# Pairing a minibinder with a strand of a bacterial enzyme

A tyrosine sits midway along a β-strand of the target, offering both an aromatic ring and a hydroxyl group amid alternating nonpolar and acidic neighbours. The target is a bacterial enzyme of the catechol 2,3-dioxygenase-like lactoylglutathione lyase family, and the binder is a 70-residue minibinder.

Target sequence: MILDHVSIGVSDLARGRAFYDSVLATLGYARVYDVDIPGQGLVSHGYGAAPEKPEFWIGAYGRLDAALNREGATHLAFVAKCRKDVDAFHAAALQHGGRDNGKPGLRPEYHPTYYGAFAFDPDGNKIEACCHHPE

Starting binder: GNDPNVIILYNAVAEIVGPDGRTGRIRQLVGVADDEPDKRARVIRIVQKALPPGWRIESVVMRELARRPR

Co-folded model of the target and the binder:
């Protein structure tokens, strides 16, 4: 894996935290790190599979410009262990204020067993969960 | 405890202060082996490593959340 971590902006940190706490838990990821240094503009939450290893961050990074990142100009795909977890990811995203961008299913145009689901978070950040294994 | 096959998960909340006197707060989930001789010192070292340069810990409160096999 060539990325040490990824960080995205959300317009409302408490709302973003509630969304990602629920959605990433379906994949077995937890909020392992919270930073609150408001005088430095460092107010963020880190998520990961293991303690001390946050790989995905959300923060309130000031104004979000919709033209720069709206509607999937960049998207993040999270690893799912099985197809059931992809289904749960998508359901949780819709249940917690996200928007559908591709129901769980096979994507044979990628490869024969690729199974993925797509959503937007409440701020329009495009996210995906995918599993490469049959079932 | 003294079991090298057990990890204790702590929720560690640190109040921190910067070189200019500004304050902040960090919460970190920390895993520590049950056979660690000084678990509090271990948690403090892990939290200190995560701080921005020049920032120091004012206080740490740590609470055990769970235990798991190593």
């Amino acid at each position: 894996m060539i990325l040490d971590h990824v960080s995205i902006g959300v317009s409302d940190l408490a709302r973003g935290r509630a969304f990602y706490d629920s959605v990433l838990a379906t994949l077995g990821y937890a909020r392992v790190y919270d930073v609150d240094i408001p005088g430095q503009g460092l107010v963020s939450h880190g998520y990961g599979a293991a303690p001390e290893k946050p790989e995905f961050w959300i923060g309130a990074y000031g104004r979000l410009d919709a033209a720069l990142n709206r509607e999937g100009a960049t998207h993040l795909a999270f690893v799912a262990k099985c197809r059931k977890d992809v289904d749960a990811f998508h359901a949780a995203a819709l249940q917690h204020g996200g928007r559908d961008n591709g129901k769980p299913g096979l994507r044979p145009e990628y490869h024969p067993t690729y199974y993925g689901a797509f959503a937007f978070d409440p701020d329009g950040n495009k996210i995906e969960a995918c599993c490469h294994h049959p079932e | 405890g003294n079991d090298p096959n057990v990890i204790i998960l702590y929720n560690a909340v640190a109040e921190i202060v910067g070189p200019d006197g500004r304050t902040g707060r960090i919460r970190q989930l920390v895993g520590v082996a049950d056979d660690e001789p000084d678990k509090r010192a271990r948690v403090i070292r892990i939290v200190q490593k995560a701080l921005p340069p020049g920032w120091r810990i004012e206080s740490v409160v740590m609470r055990e959340l769970a235990r798991r096999p190593r």

Every effect described here comes from comparing predicted interfaces, so structures and outcomes alike are computed rather than measured.

The binder's second strand pairs with the target's strand through backbone hydrogen bonds, joining binder R25, R27 and L29 to target D36, D34 and V32, respectively. Binder I26, Q28 and A50 gather around the tyrosine, Y33. Target P51 and E52 flank one end of this pairing, and target I37 through Q40 the other. Each variant is made from, and compared with, the best design so far, called the working design.

## The flank at target P51

The swap G31Y, in the binder's second strand, is predicted to be neutral. Tyrosine keeps the backbone hydrogen bond that glycine makes to target E52 and lays its ring against target P51, which binder L9 now also meets. The added contact brings no clear gain, so glycine stays.

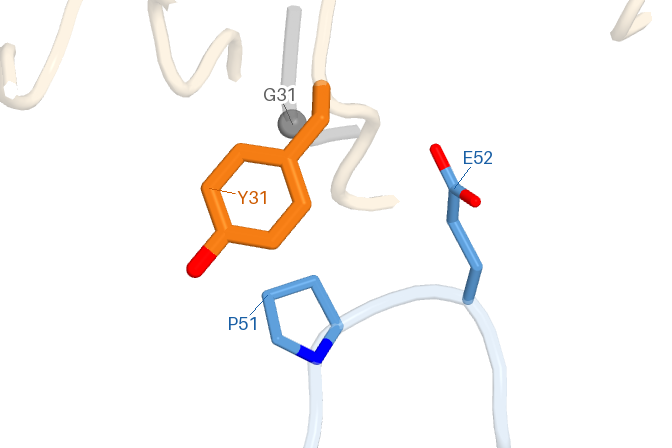
G31Y beside target P51 and E52, with the old side chain in gray, the new one in orange and target residues in blue. The close-ups each come from a single predicted structure, whose polar contacts are dashed; the description keeps to bonds found in a majority of the models.

R68W, in the third strand, is predicted to be strongly deleterious. The arginine only grazes target P51, yet with tryptophan the binder cannot be placed reliably on the target. So slight a contact does not explain so large a loss.

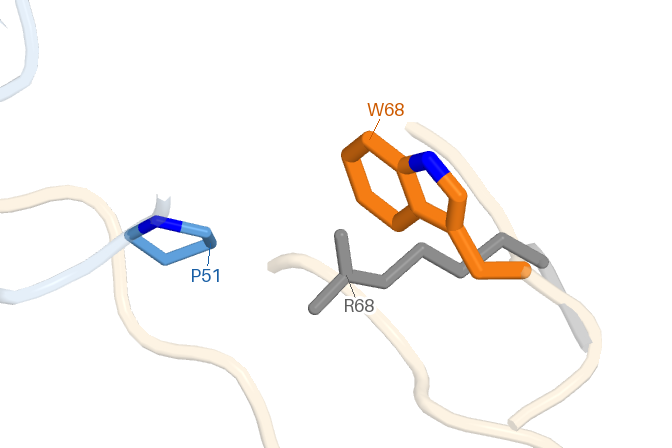
R68W overlaid on the earlier pose, near target P51.

## The paired strand and its surroundings

Combining R22E and R27L gives a variant that scores far below the working design. Binder R22 had hydrogen-bonded to the backbone of target G39, while R27 had formed a salt bridge with target D34 and a hydrogen bond to the backbone of target R31. No dependable complex is predicted. Leucine can make neither of R27's side-chain bonds, although the paired change leaves the cause open.

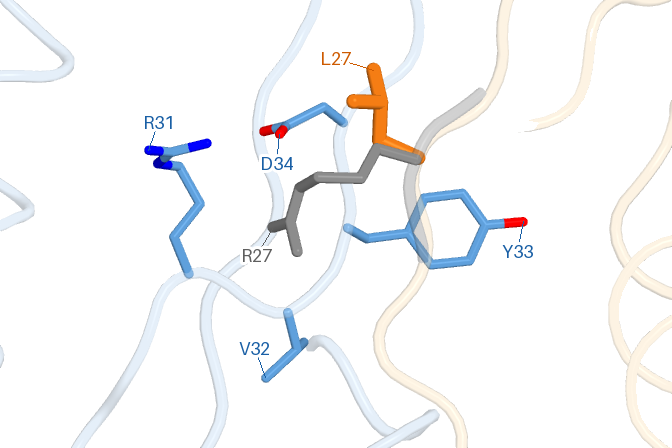
R27L overlaid on the earlier pose, with target R31 through D34.

T23P with Q28R is predicted to be severely damaging. Binder T23 had brushed target I37 and Q28 had rested on Y33, but the variant has no well-defined position. Proline may disturb the strand's backbone, or arginine may fit poorly beside the ring.

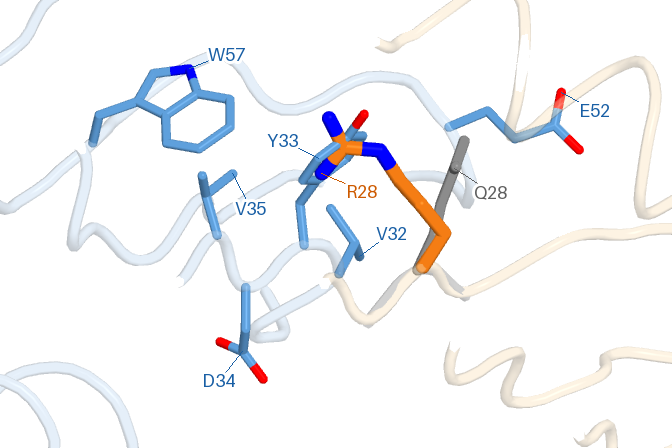
Q28R overlaid on the earlier pose, with target V32 through V35, E52 and W57.

I46K, in the binder's helix, is predicted to be beneficial. Isoleucine lies against target E52 without answering its charge. Lysine keeps that packing and adds a salt bridge, the likely source of the gain: its long carbon chain supplies contact while its tip supplies the opposite charge. K46 enters the working design.

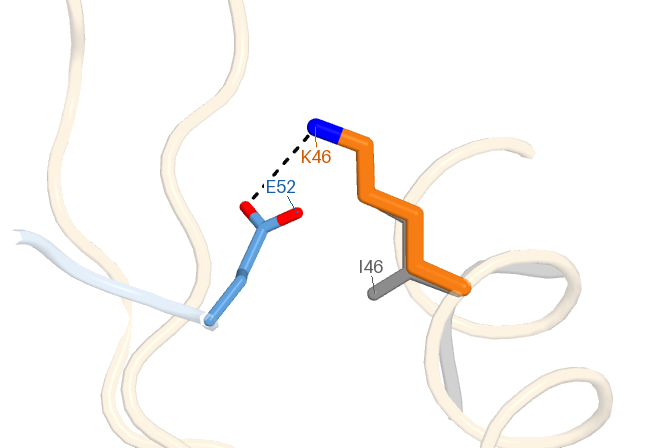
I46K beside target E52.

The loop swap D20N scores about level with the working design. Neither aspartate nor asparagine holds a steady contact with the target, which may be why removing the charge matters little. The swap is not kept.

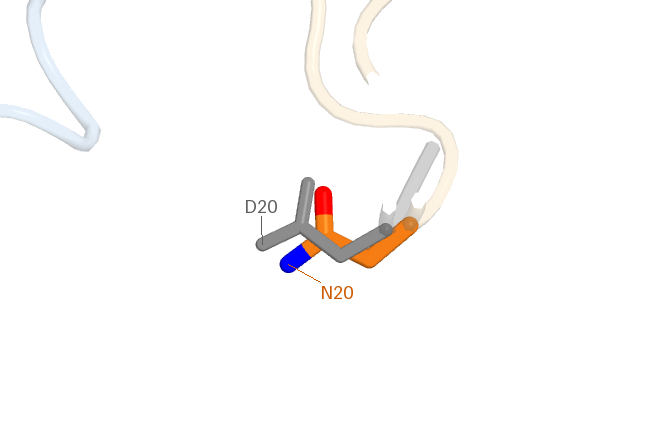
D20N, with no target residue close enough to be drawn.

## Across from target D34 and D36

R27H on its own is predicted to be strongly deleterious. Arginine had reached both target D34 and the backbone of target R31, and without it the binder's placement becomes uncertain. Histidine is shorter and mostly uncharged, suggesting that arginine's reach and charge outweigh any repulsion from the nearby R31 side chain.

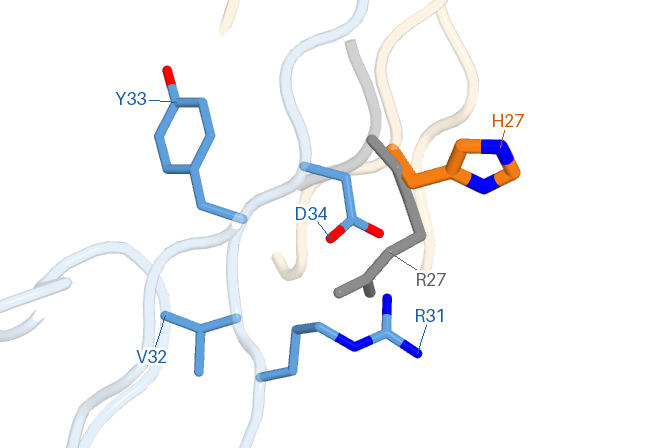
R27H overlaid on the earlier pose, with target R31 through D34.

The variant carrying R25D and V30L scores far below the working design. Binder R25 had paired with target D36 through the backbone, and V30 had only skimmed target E52. No trustworthy arrangement emerges afterward. An aspartate facing D36 could be repelled, though the leucine's share of the loss is unknown.

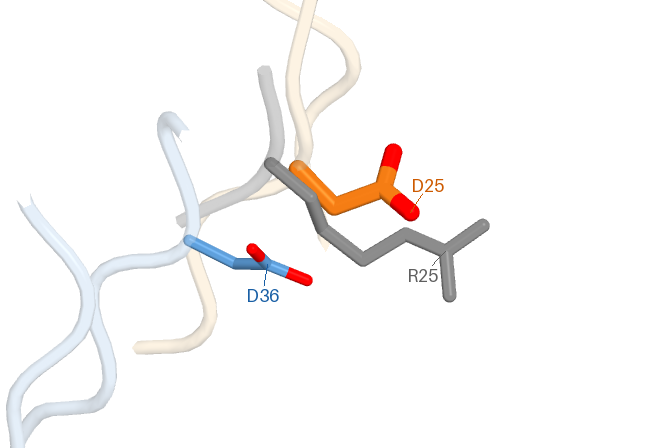
R25D overlaid on the earlier pose, opposite target D36.

T23W together with R27H is predicted to be very damaging. Binder T23 had made only glancing contact with target I37 and P38, and the new complex is too uncertain to interpret. Since R27H alone causes a large loss, this variant says little about tryptophan at position 23.

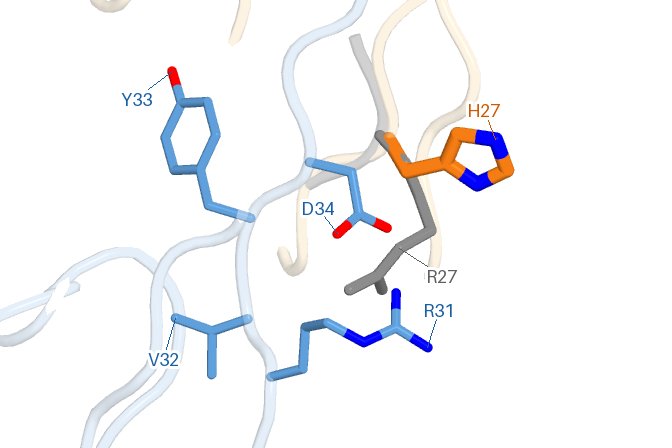
R27H from the double swap, overlaid on the earlier pose beside target R31 through D34.

## From target Y33 to Q40

R22D with I26V is predicted to be advantageous. At binder position 22, a hydrogen bond to the backbone of target G39 gives way to one with target Q40. At position 26, valine touches target Y33 and V35 as isoleucine did, retaining the β-branched shape that suits a strand. The gain could come from the new bond, the smaller side chain or both, and both swaps are carried forward.

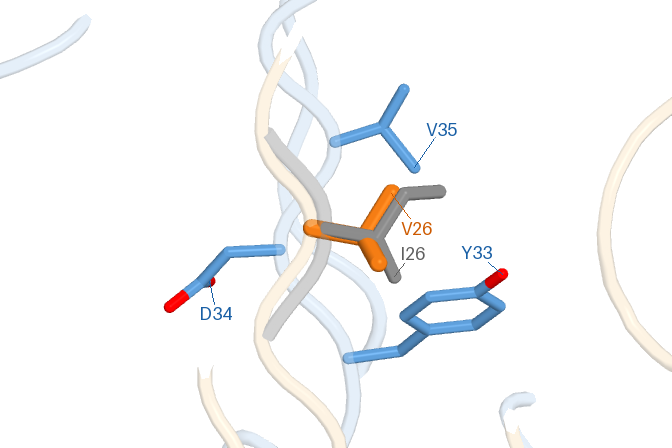
I26V beside target Y33, D34 and V35.

Pairing V26L with R27N is predicted to be strongly deleterious. Valine's packing on target Y33 and V35 and arginine's salt bridge to D34 are both at stake, and no reliable binding mode remains. Leucine branches farther from the backbone, while asparagine lacks arginine's length and charge. Either could contribute.

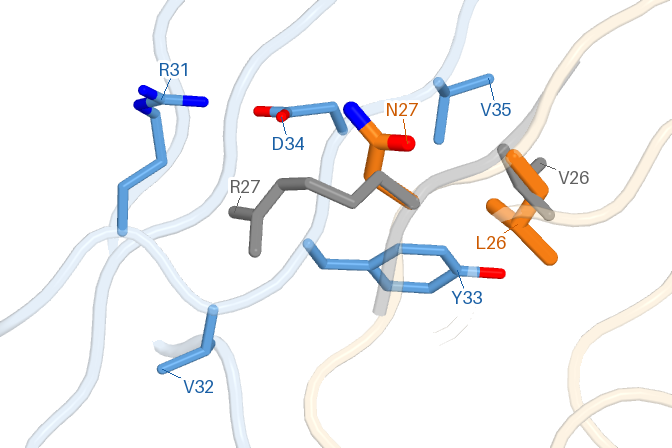
V26L and R27N overlaid on the earlier pose, with target R31 through V35.

R27N combined with Q28F also scores far below the working design. Phenylalanine might seem a natural replacement for the glutamine lying on target Y33, but the prediction is too unsettled to show whether the rings meet. Losing binder R27 may be explanation enough.

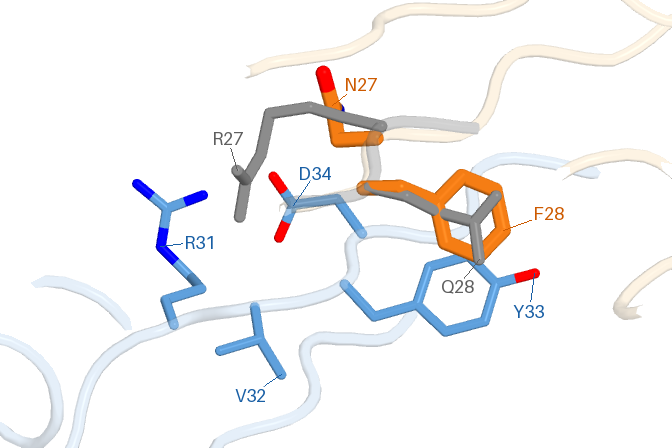
R27N and Q28F overlaid on the earlier pose, with target R31 through D34.

I16V with Q28V is predicted to be tolerated. The shorter V16, in the first strand, hardly reaches target I37, against which isoleucine had packed. Binder V28 still lies on target Y33, although V26 loses its contact with that ring. Glutamine thus appears replaceable at position 28, but with no clear gain neither swap is kept.

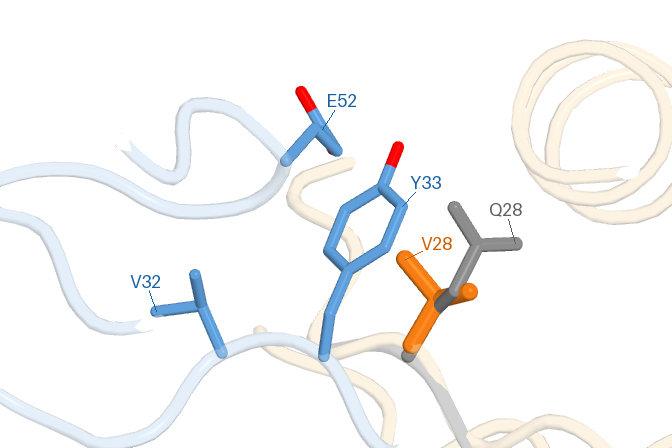
Q28V among target V32, Y33 and E52.

The variant with G18L and D20N scores above the working design. Where glycine made no lasting contact, leucine extends from the first strand onto target I37 and Q40, and N20 now just brushes Q40. Because D20N alone was neutral in an earlier design, the leucine's packing is the likelier cause, although it is not tested separately.

Contacts shift elsewhere too. Binder Q28 gains a hydrogen bond to target Y33, and binder R68 gains one to the backbone of target A50. Binder L29 and G31 lose their backbone bonds to target E52, and L29 leaves P51. Both swaps join the working design.

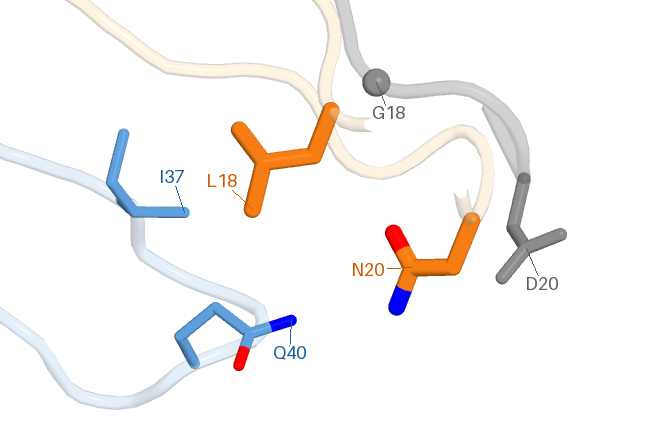
G18L and D20N beside target I37 and Q40.

## The middle of the strand pair

T23S with V26G is predicted to be severely damaging. Binder T23 had been marginal to the interface, whereas V26 had nestled against target Y33 and V35. The variant finds no convincing position. Glycine removes that packing surface and makes a strand more flexible, a plausible cause that cannot be separated from the serine.

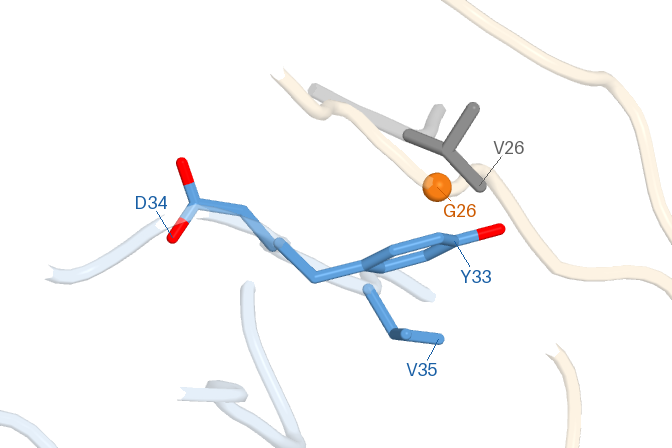
V26G beside target Y33, D34 and V35.

L18Q plus V26W scores far below the working design. Both swaps alter nonpolar contacts, L18's with target I37 and V26's with target Y33 and V35, and the resulting placement is unreliable. Glutamine may be too polar for the first site, or tryptophan too bulky for the second.

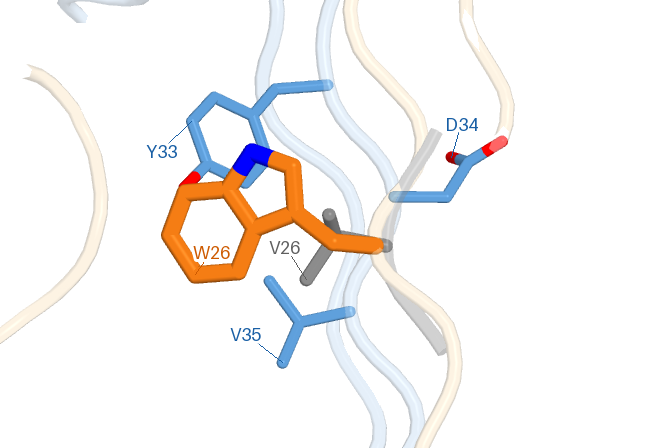
V26W overlaid on the earlier pose, with target Y33, D34 and V35.

R27H, made alone in the current working design, is again predicted to be strongly deleterious. This time the contacts can be read. Histidine keeps the backbone pairing and packing with target D34 and hydrogen-bonds to it, but the salt bridge and the bond to the backbone of target R31 disappear. The binder also loses hydrogen bonds to target Y33 and A50 while regaining contacts with P51 and E52. A neutral hydrogen bond apparently cannot stand in for arginine's interactions.

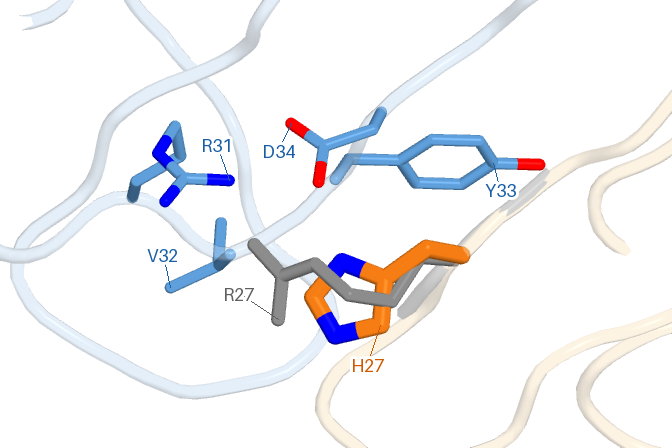
R27H beside target R31 through D34.

G24N with Q28L is predicted to be very damaging. Binder position 24 stays in only faint contact with target D36 through P38. L28 lies against target Y33 and E52 but cannot make glutamine's hydrogen bond, and binder I16 and L18 lose their hold on target I37, with L18 also leaving Q40. These losses seem to outweigh the new contacts, which include a salt bridge from binder R25 to target D36. Which swap is responsible is unclear.

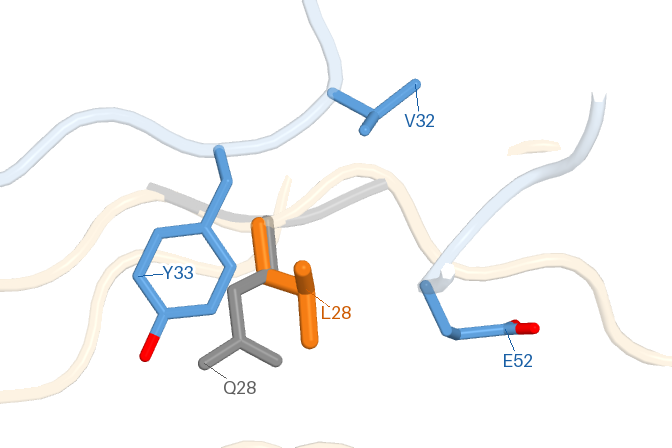
Q28L among target V32, Y33 and E52.

R27N with L29R scores far below the working design. Like histidine, asparagine hydrogen-bonds to target D34 but forms no salt bridge and misses the backbone of target R31. Binder R29 keeps leucine's contacts with target V32 and adds others with P51 and E52, while hydrogen bonds to target Y33 and A50 are lost elsewhere. The resemblance to R27H points toward position 27 without clearing L29R.

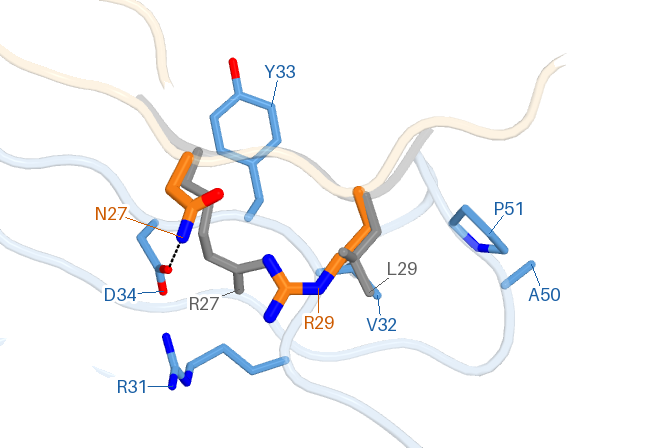
R27N and L29R with target R31 through D34, A50 and P51.

## The whole interface

The best design carries G18L, D20N, R22D, I26V and I46K. It scores far above the starting binder, and its interface is predicted with confidence.

Final binder: GNDPNVIILYNAVAEIVLPNGDTGRVRQLVGVADDEPDKRARVIRKVQKALPPGWRIESVVMRELARRPR

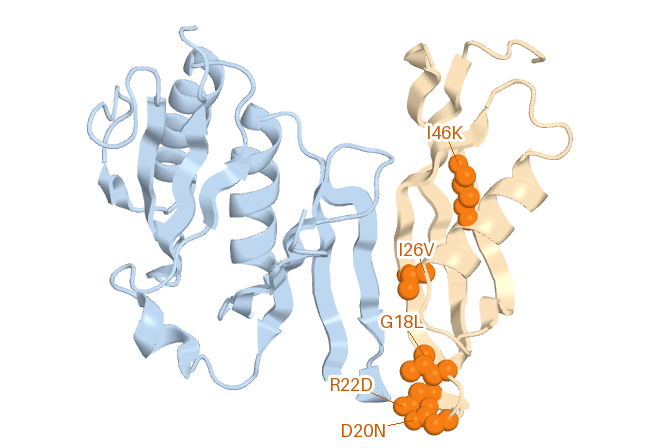
The final complex, with the target in pale blue, the binder in pale orange and side chains that differ from the start as orange spheres.

The predictions favor a binder strand whose positions 25, 27 and 29 pair with the backbone of target D36, D34 and V32. The clearest side-chain preference is arginine at 27, long enough to reach the backbone of target R31 and charged to complement D34. Every variant that replaces it fares much worse.

Around target Y33 and V35, the predictions favor a β-branched nonpolar residue at binder position 26, with glutamine at 28, where valine is also tolerated. Near target I37 and Q40, they favor nonpolar cover from I16, L18 and W55, alongside a hydrogen-bonding partner such as D22. Lysine is preferred to isoleucine at 46, although its salt bridge to target E52 is not among the final design's steady contacts.

The swaps most clearly to avoid are replacement of R27 and tryptophan at 68. Proline at 23, aspartate at 25, and glycine, leucine or tryptophan at 26 also look unfavorable, with the caution that each appears only alongside another swap.